This site asks a binder to handle charge and grease at once. On the target, a putative MarR-family transcriptional regulator from Pseudodesulfovibrio, arginines lie among phenylalanines on a largely helical surface, so covering the rings means approaching guanidinium groups that are costly to strip of water.

The target sequence is: MIDFRKRRLDSLGFRVARLFRINGCLLEKKLAGSGLTMGQVPYIQITLEKGGQTQDQLAARACVNRAATARTLKTLEKLDFVVRKENPKNRRQKLVYPTDKAREVLPHLLGILDEHDDMMFNDFSTEEKELLLRLLDRVIGTVKTELGSCGKESCYER

The starting binder, a 75-residue, three-helix miniprotein, is: MTKEELIEEIRDSIEDAVSLLALKLFMDGNKEAFKIAKELEKEMQKQLKEAEENGKLEEYLEAVEEFLIEVIKLM

Computed backbone of the complex, before any changes:
Amino acid sequence: MIDFRKRRLDSLGFRVARLFRINGCLLEKKLAGSGLTMGQVPYIQITLEKGGQTQDQLAARACVNRAATARTLKTLEKLDFVVRKENPKNRRQKLVYPTDKAREVLPHLLGILDEHDDMMFNDFSTEEKELLLRLLDRVIGTVKTELGSCGKESCYER
Amino acid sequence: MTKEELIEEIRDSIEDAVSLLALKLFMDGNKEAFKIAKELEKEMQKQLKEAEENGKLEEYLEAVEEFLIEVIKLM
């Protein structure tokens, strides 16, 4: 029998999953007034950082599988947050661009995310927050290096 | 384990299971991931209360841990 009590004490994975769900629940409520879901926000941010990315590039950056990415982009296009255009260098491929509607909503979304971040670290010193983020980045870096050693950079490539 | 320890372990196992399930559903592109997890958590907490009232906490812990294992396998 697995001793889940002991595994919780030592597991980053359980902590990450718990934080993800709790934050998801809270952010879904905070985003409801914008007409966006938590799963849609990363695509708004990524497309505004750099227009002209392929759907595969967006899937990799969002850490979501290709099929789910395609469905999310279709919904965002219907809501007028993105447009998809043929790649002139490869007509079987579409490039994704943000709209003015996406640019107009971004400050509000960033405000929600910044306030949420402040709430999470309310009881932290500046040094504690910086240390936690550096340690998490080090863990992320280790996993990314291992992923690259398996010959593919995206866990969402089929 | 004491009764209080059993209840705490069941609650923690429920939280882990529904949290991992929400993550899996979200990564699969399910837009109702958080709603499904919330509704499941409510049902599992109801079952915890029933198990406590019926003196079946150990049996329920086993069932929740089996469910958690199945959710982990989905990952």
């Amino acid at each position: 029998m697995i001793d889940f009590r002991k595994r919780r004490l030592d597991s980053l994975g359980f902590r990450v999953a718990r934080l993800f769900r709790i934050n998801g629940c809270l952010l879904e409520k905070k985003l409801a007034g914008s007409g966006l879901t938590m799963g849609q926000v990363p695509y708004i941010q990524i497309t505004l950082e750099k227009g002209g990315q392929t759907q595969d590039q967006l899937a990799a950056r969002a850490c979501v599988n290709r099929a789910a990415t395609a469905r999310t982009l279709k919904t965002l296009e219907k809501l007028d947050f993105v447009v998809r255009k043929e790649n002139p260098k490869n007509r079987r491929q579409k490039l994704v661009y943000p709209t003015d509607k996406a640019r107009e909503v971004l400050p509000h979304l960033l405000g929600i995310l910044d306030e949420h971040d402040d709430m999470m670290f309310n009881d932290f010193s500046t040094e504690e927050k910086e240390l936690l983020l550096r340690l998490l980045d080090r863990v992320i870096g280790t996993v990314k290096t291992e992923l690259g050693s398996c010959g593919k950079e995206s866990c969402y490539e089929r | 384990m004491t009764k209080e320890e059993l209840i705490e372990e069941i609650r923690d196992s429920i939280e882990d299971a529904v949290s991992l399930l929400a993550l899996k559903l979200f990564m699969d592109g399910n837009k109702e991931a958080f709603k499904i997890a919330k509704e499941l958590e409510k049902e599992m907490q109801k079952q915890l209360k029933e198990a406590e009232e019926n003196g079946k906490l150990e049996e329920y812990l086993e069932a929740v841990e089996e469910f958690l294992i199945e959710v982990i396998k989905l990952m």

All structures here are predicted, and effects on binding are judged from their computed interfaces, not measured.

The binder's first helix makes most of the initial contact. Its Glu9, Asp12, Glu15 and Asp16 pair with target Arg5, Arg8 and Arg18, while its Leu20, Leu23 and Phe26 cover a patch around target Phe14, Ala17 and Phe20. The second helix contributes Phe34 and Glu41, and the third lies against target Phe4. Mutations always refer to the binder, and each design is built on and compared with the best so far, the incumbent.

The first design, with E9K, E15D and E65K, scores far below the start. Binder Glu9 forms salt bridges with target Arg5 and Arg8, so a lysine there probably turns attraction into repulsion. The other mutations shorten the acid facing target Arg18 and put a positive charge beside target Phe4. The model cannot place this binder reliably, leaving the new contacts unknown.

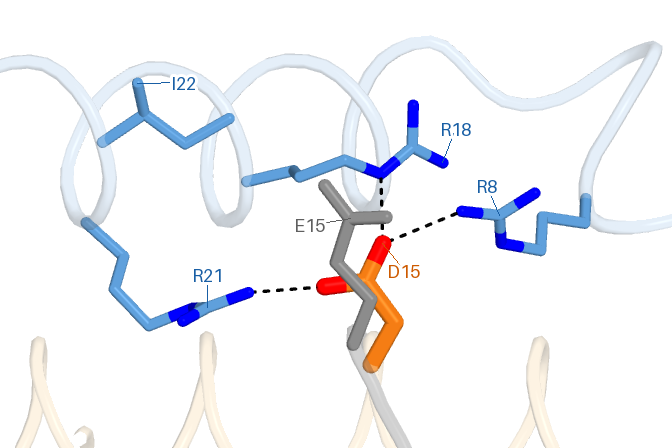
E15D beside target Arg8, Arg18, Arg21 and Ile22, with the old side chain gray, the new one orange and target residues blue. Here and below, any dashes link polar atoms that lie close in one sampled model; the text counts only contacts that most of the models share.

Combining E15F, D16E and I69L is predicted to diminish binding. The new Phe15 lies across target Arg18, Arg21 and Ile22 but offers no charge, and the longer Glu16 pairs only with target Arg8. Target Arg18 thus loses both as salt-bridge partners, which the added nonpolar contact apparently does not repay. On the third helix, Leu69 keeps target Phe4 but lets go of Ile2.

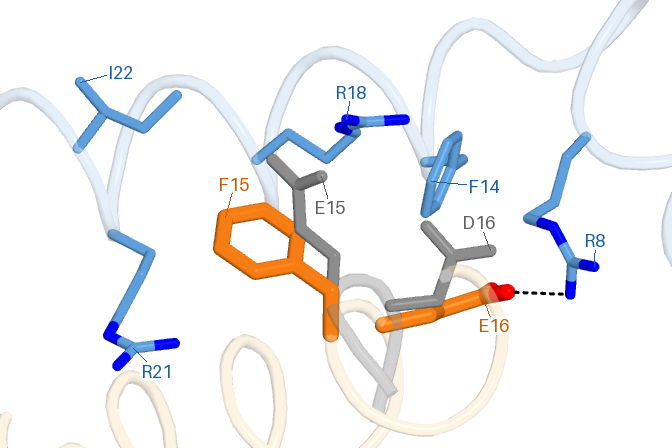
D16E and E15F with target Arg8, Phe14, Arg18, Arg21 and Ile22.

A22V with E62Q is predicted to be harmless but no gain, so the start remains the incumbent. Valine adds target Phe20 to the contact that alanine already makes with target Arg21, evidently too little to matter. Binder position 62 has no persistent partner as either acid or amide.

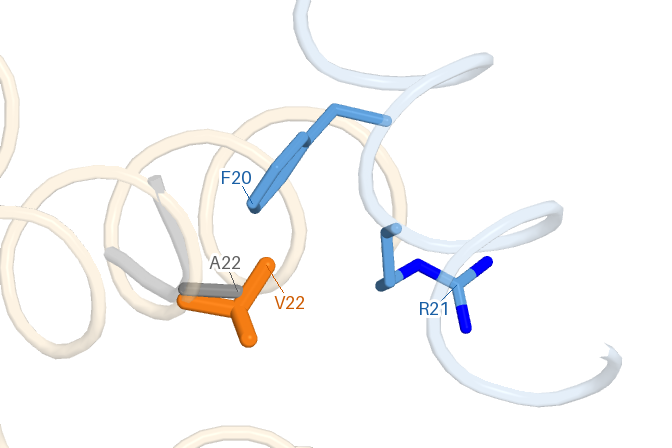
A22V next to target Phe20 and Arg21.

A design carrying D12R, E15S and S19D scores about level with the incumbent and is not kept. Binder positions 12 and 15 both give up their salt bridges to target Arg18, but Asp19, sitting where serine did, forms new ones to target Arg18 and Arg21. This looks like compensation, with negative charge moved along the helix yet still serving the same arginine.

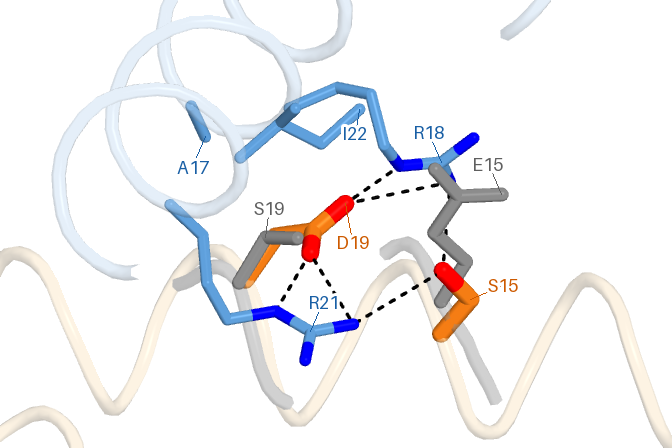
S19D and E15S facing target Ala17, Arg18, Arg21 and Ile22.

With D16E, V18Y and L23N, the binder is far less likely to bind, by the model. No dependable pose emerges, so only the old contacts offer clues. Binder Leu23 rests on target Phe20, a poor neighbour for a polar amide, and tyrosine may crowd the spot where binder Val18 meets target Arg21. The acid between target Arg8 and Arg18 is lengthened again, too.

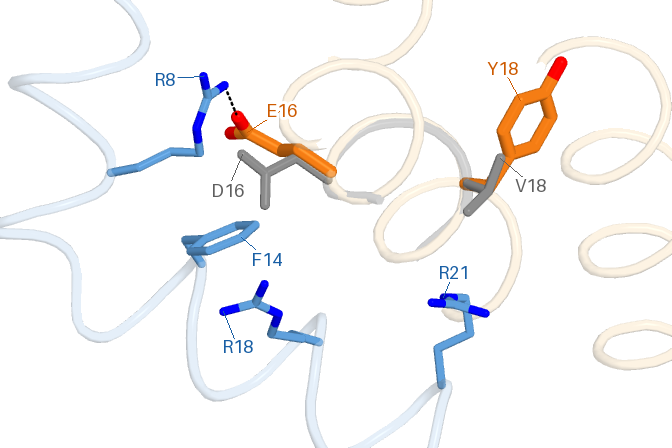
D16E and V18Y near target Arg8, Phe14, Arg18 and Arg21.

The pair L20F and K31Y is predicted to boost binding, and this design becomes the incumbent. Lys31, in the loop after the binder's first helix, has no lasting target contact, whereas tyrosine lies against target Gly39 and Thr72 and hydrogen-bonds to the threonine. Glycine leaves room for a flat ring to approach the backbone. At binder position 20, phenylalanine takes over leucine's contacts with target Phe14 and Ala17. The new loop anchor is the more visible change, though either mutation could supply the gain.

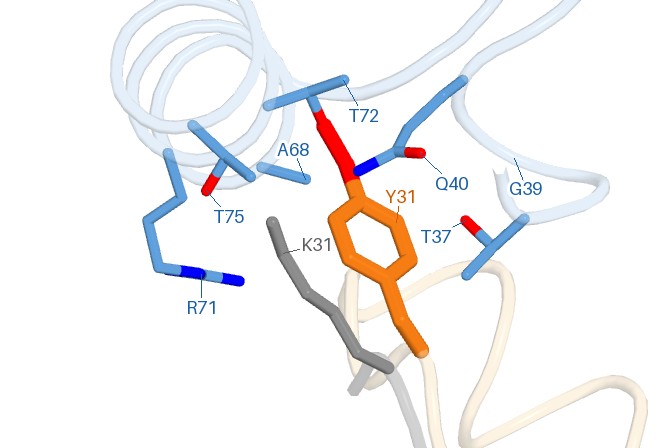
K31Y amid target residues including Gly39, Gln40, Arg71 and Thr72.

Adding D12T, L23M and L68Q is predicted to be very harmful. Binder Asp12 holds target Arg18 through a salt bridge and a backbone hydrogen bond, while threonine only grazes it. Gln68 trades leucine's contact with target Phe4 for one with Phe14, bringing a polar group onto an aromatic surface. Met23 keeps target Phe20 and adds Ala17, so the other two are the likelier culprits.

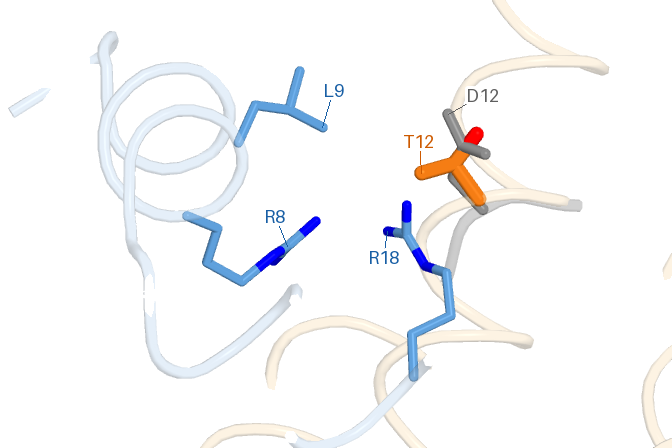
D12T with target Arg8, Leu9 and Arg18.

E9K, L23K and I72L together score below the incumbent. Binder Lys9 loses the salt bridges to target Arg5 and Arg8 and finds no replacement. Lys23 still reaches target Phe20, but carries positive charge into a nonpolar patch on an already basic face. Binder position 72 only skims target Phe4 and Phe14 with either side chain, which points suspicion at the lysines.

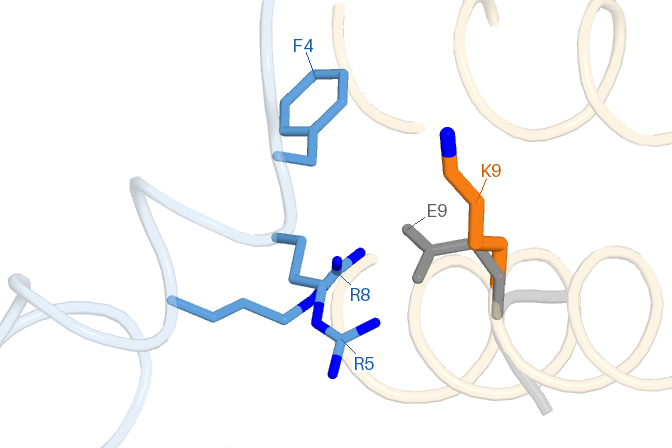
E9K opposite target Phe4, Arg5 and Arg8.

The set S19Y, F26L and G29D is predicted to diminish binding sharply, and yields no trustworthy complex. In the incumbent, Ser19 is tucked among target Ala17, Arg18 and Arg21, where a tyrosine may not fit. Leucine would probably cover less of target Phe20, Met38 and Gly39 than binder Phe26 does, and replacing Gly29 could strain the binder's loop.

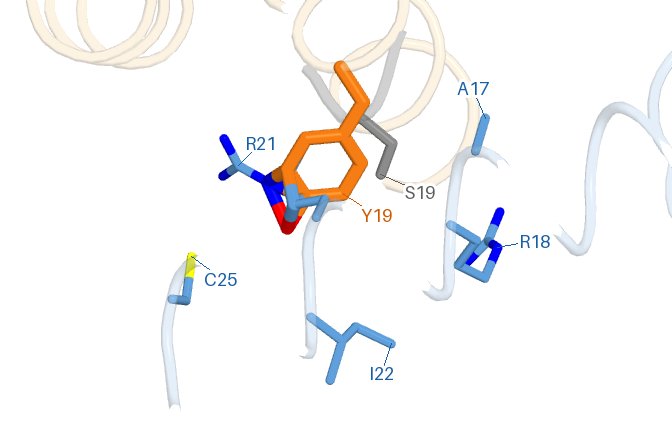
S19Y among target Ala17, Arg18, Arg21, Ile22 and Cys25.

Next come E15F, F34K and L68I, and the design scores far below the incumbent. Binder Phe34 spans target Phe20, Arg21, Gly24, Cys25, Glu28 and Met38; lysine abandons that surface and merely brushes Glu28. Meanwhile target Arg18 loses its salt bridges to binder positions 12 and 15. Either loss could be costly, and Ile68 touching both target Phe4 and Phe14 does not rescue the design.

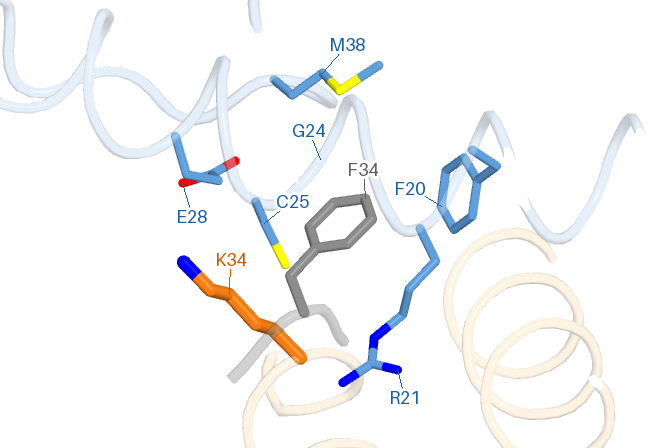
F34K against target Phe20, Arg21, Gly24, Cys25, Glu28 and Met38.

V18A, L23M and E65N make the binder more likely to bind, by the model, and all three are carried forward. Flexible Met23 reaches target Ala17 as well as Phe20, plausibly filling the patch better than leucine. It made the same contacts alongside D12T and L68Q, which strengthens the case against those two. Ala18 still meets target Arg21 and Asn65 still meets target Phe4, so the contacts say little about their share, though removing a charge beside that ring may help.

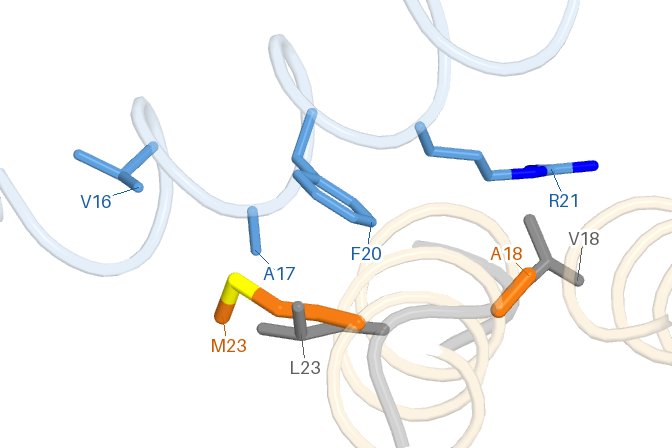
L23M and V18A with target Val16, Ala17, Phe20 and Arg21.

On this background, E9G, E15S and D16E are predicted to be harmful. Gly9 cannot pair with target Arg8, nor Ser15 with target Arg18. Glu16 keeps both its salt bridges this time, but binder Asp12 loses its hold on Arg18. Unlike the earlier design with Ser15, this one has no Asp19 to replace the missing charge, which may explain the difference.

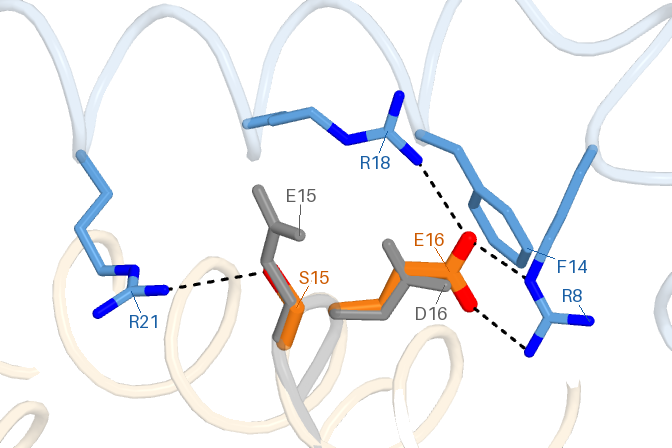
D16E and E15S beside target Arg8, Phe14, Arg18 and Arg21.

Introducing E15D, A18L and A37Q leaves predicted binding about unchanged, and the incumbent stays. Asp15 bridges to both target Arg18 and Arg21, Leu18 leans on Arg21, and Gln37 hydrogen-bonds to it from the binder's second helix. That arginine may already be well enough served. The tolerance of Asp15 here also suggests that the lysines were the trouble in the first design.

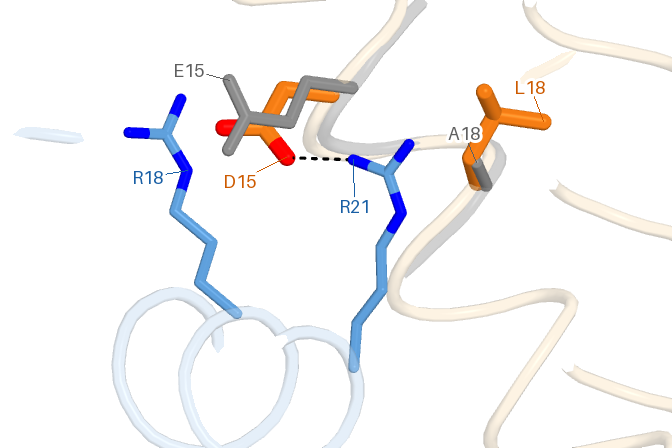
E15D and A18L facing target Arg18 and Arg21.

By the model, a design with E15Q, M23K and F26L is much less likely to bind. It settles into no convincing pose. Judging from the incumbent, it neutralizes a partner of target Arg18, puts a charge against target Ala17 and Phe20, and removes the ring that covers target Met38 and Gly39, probably weakening charge pairing and packing together.

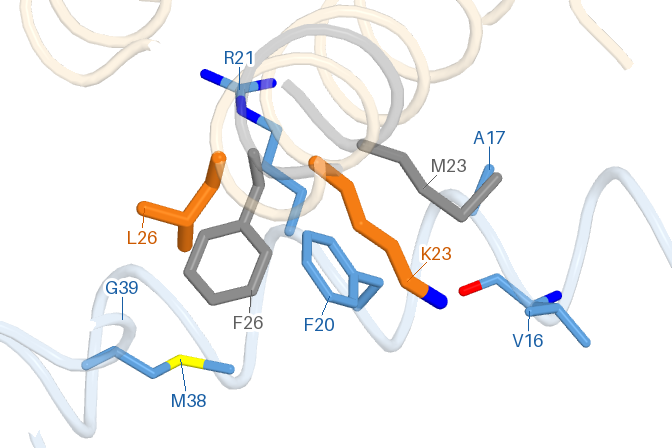
F26L and M23K, with the variant laid onto the earlier design's pose, near target Ala17, Phe20, Met38 and Gly39.

The combination of S13M, K38N and I69T scores above the incumbent and replaces it. Met13 exchanges serine's hydrogen bond to target Arg8 for contact with target Phe4, while the smaller Thr69 withdraws from that ring and keeps target Ile2. Asn38 hydrogen-bonds to target Arg21, which the like-charged lysine hardly approached. In addition, binder Asp12 gains a salt bridge to target Arg8, and binder Asn65 engages target Met1 and the backbone of Ile2. A better fit around the target's N-terminus is a plausible reason, but no single mutation can claim it.

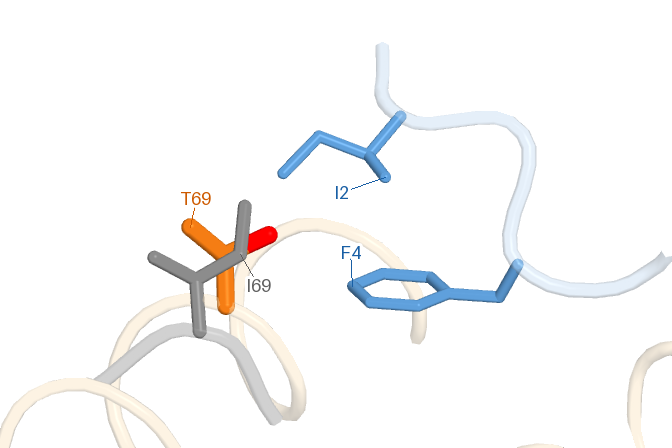
I69T next to target Ile2 and Phe4.

E9D, Y31L and L68F are together predicted to diminish binding greatly. Leu31 has neither ring nor hydroxyl and makes only glancing contact around target Gly39 and Thr72. The shorter Asp9 pairs with target Arg5 instead of Arg8, Phe68 shifts from target Phe4 to Phe14, and binder Met13 also leaves Phe4. Both ends of the interface appear to loosen.

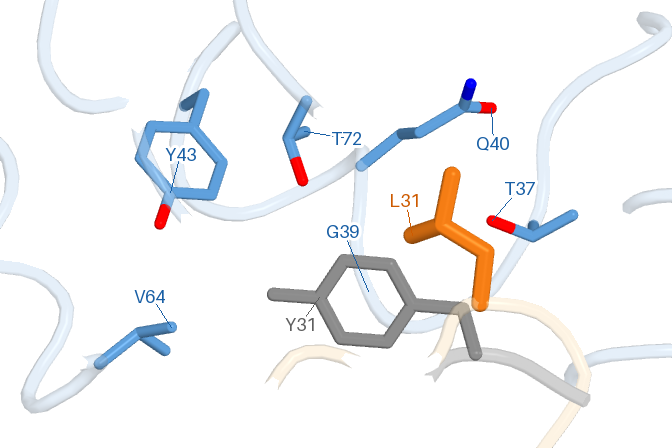
Y31L among target residues including Thr37, Gly39, Gln40 and Thr72.

The best design overall carries S13M, V18A, L20F, L23M, K31Y, K38N, E65N and I69T. It scores far above the start, and its interface is predicted with confidence.

Its sequence is: MTKEELIEEIRDMIEDAASFLAMKLFMDGNYEAFKIANELEKEMQKQLKEAEENGKLEEYLEAVNEFLTEVIKLM

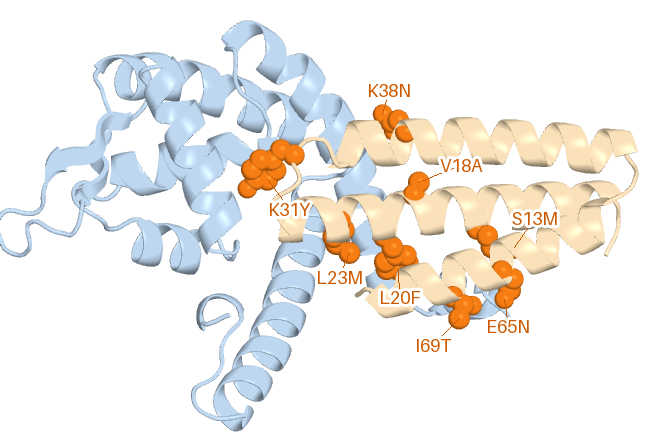
The whole final complex, with the target pale blue, the binder pale orange and side chains that differ from the start as orange spheres.

Since mutations always came in groups, the lessons for single positions are inferences. The predictions favor an acidic stripe on the binder's first helix, with Glu9, Asp12, Glu15 and Asp16 facing target Arg8 and Arg18. Some of that charge can move, as Asp19 suggests, but every design that removes it without replacement falls behind, as does every one that alters Glu9 or lengthens Asp16. Around target Arg21, a small residue at binder position 19 and the polar partners Asn38 and Glu41 suit the model, while positions 18, 22 and 37 allow some latitude.

Beside the stripe, the predictions favor continuous nonpolar cover: binder Phe20 on target Phe14 and Ala17, binder Met23, Phe26 and Phe34 around target Phe20, and binder Tyr31 reaching target Gly39 and Thr72. At the other end, binder Met13, Leu68 and Ile72 surround target Phe4, with the neutral, polar Asn65 and Thr69 against the target's first residues. The choices to avoid, by the model, are lysine at binder positions 9, 23 or 34, a bulky ring at 19, replacement of Leu68, and loss of the aromatic side chains at 26, 31 and 34.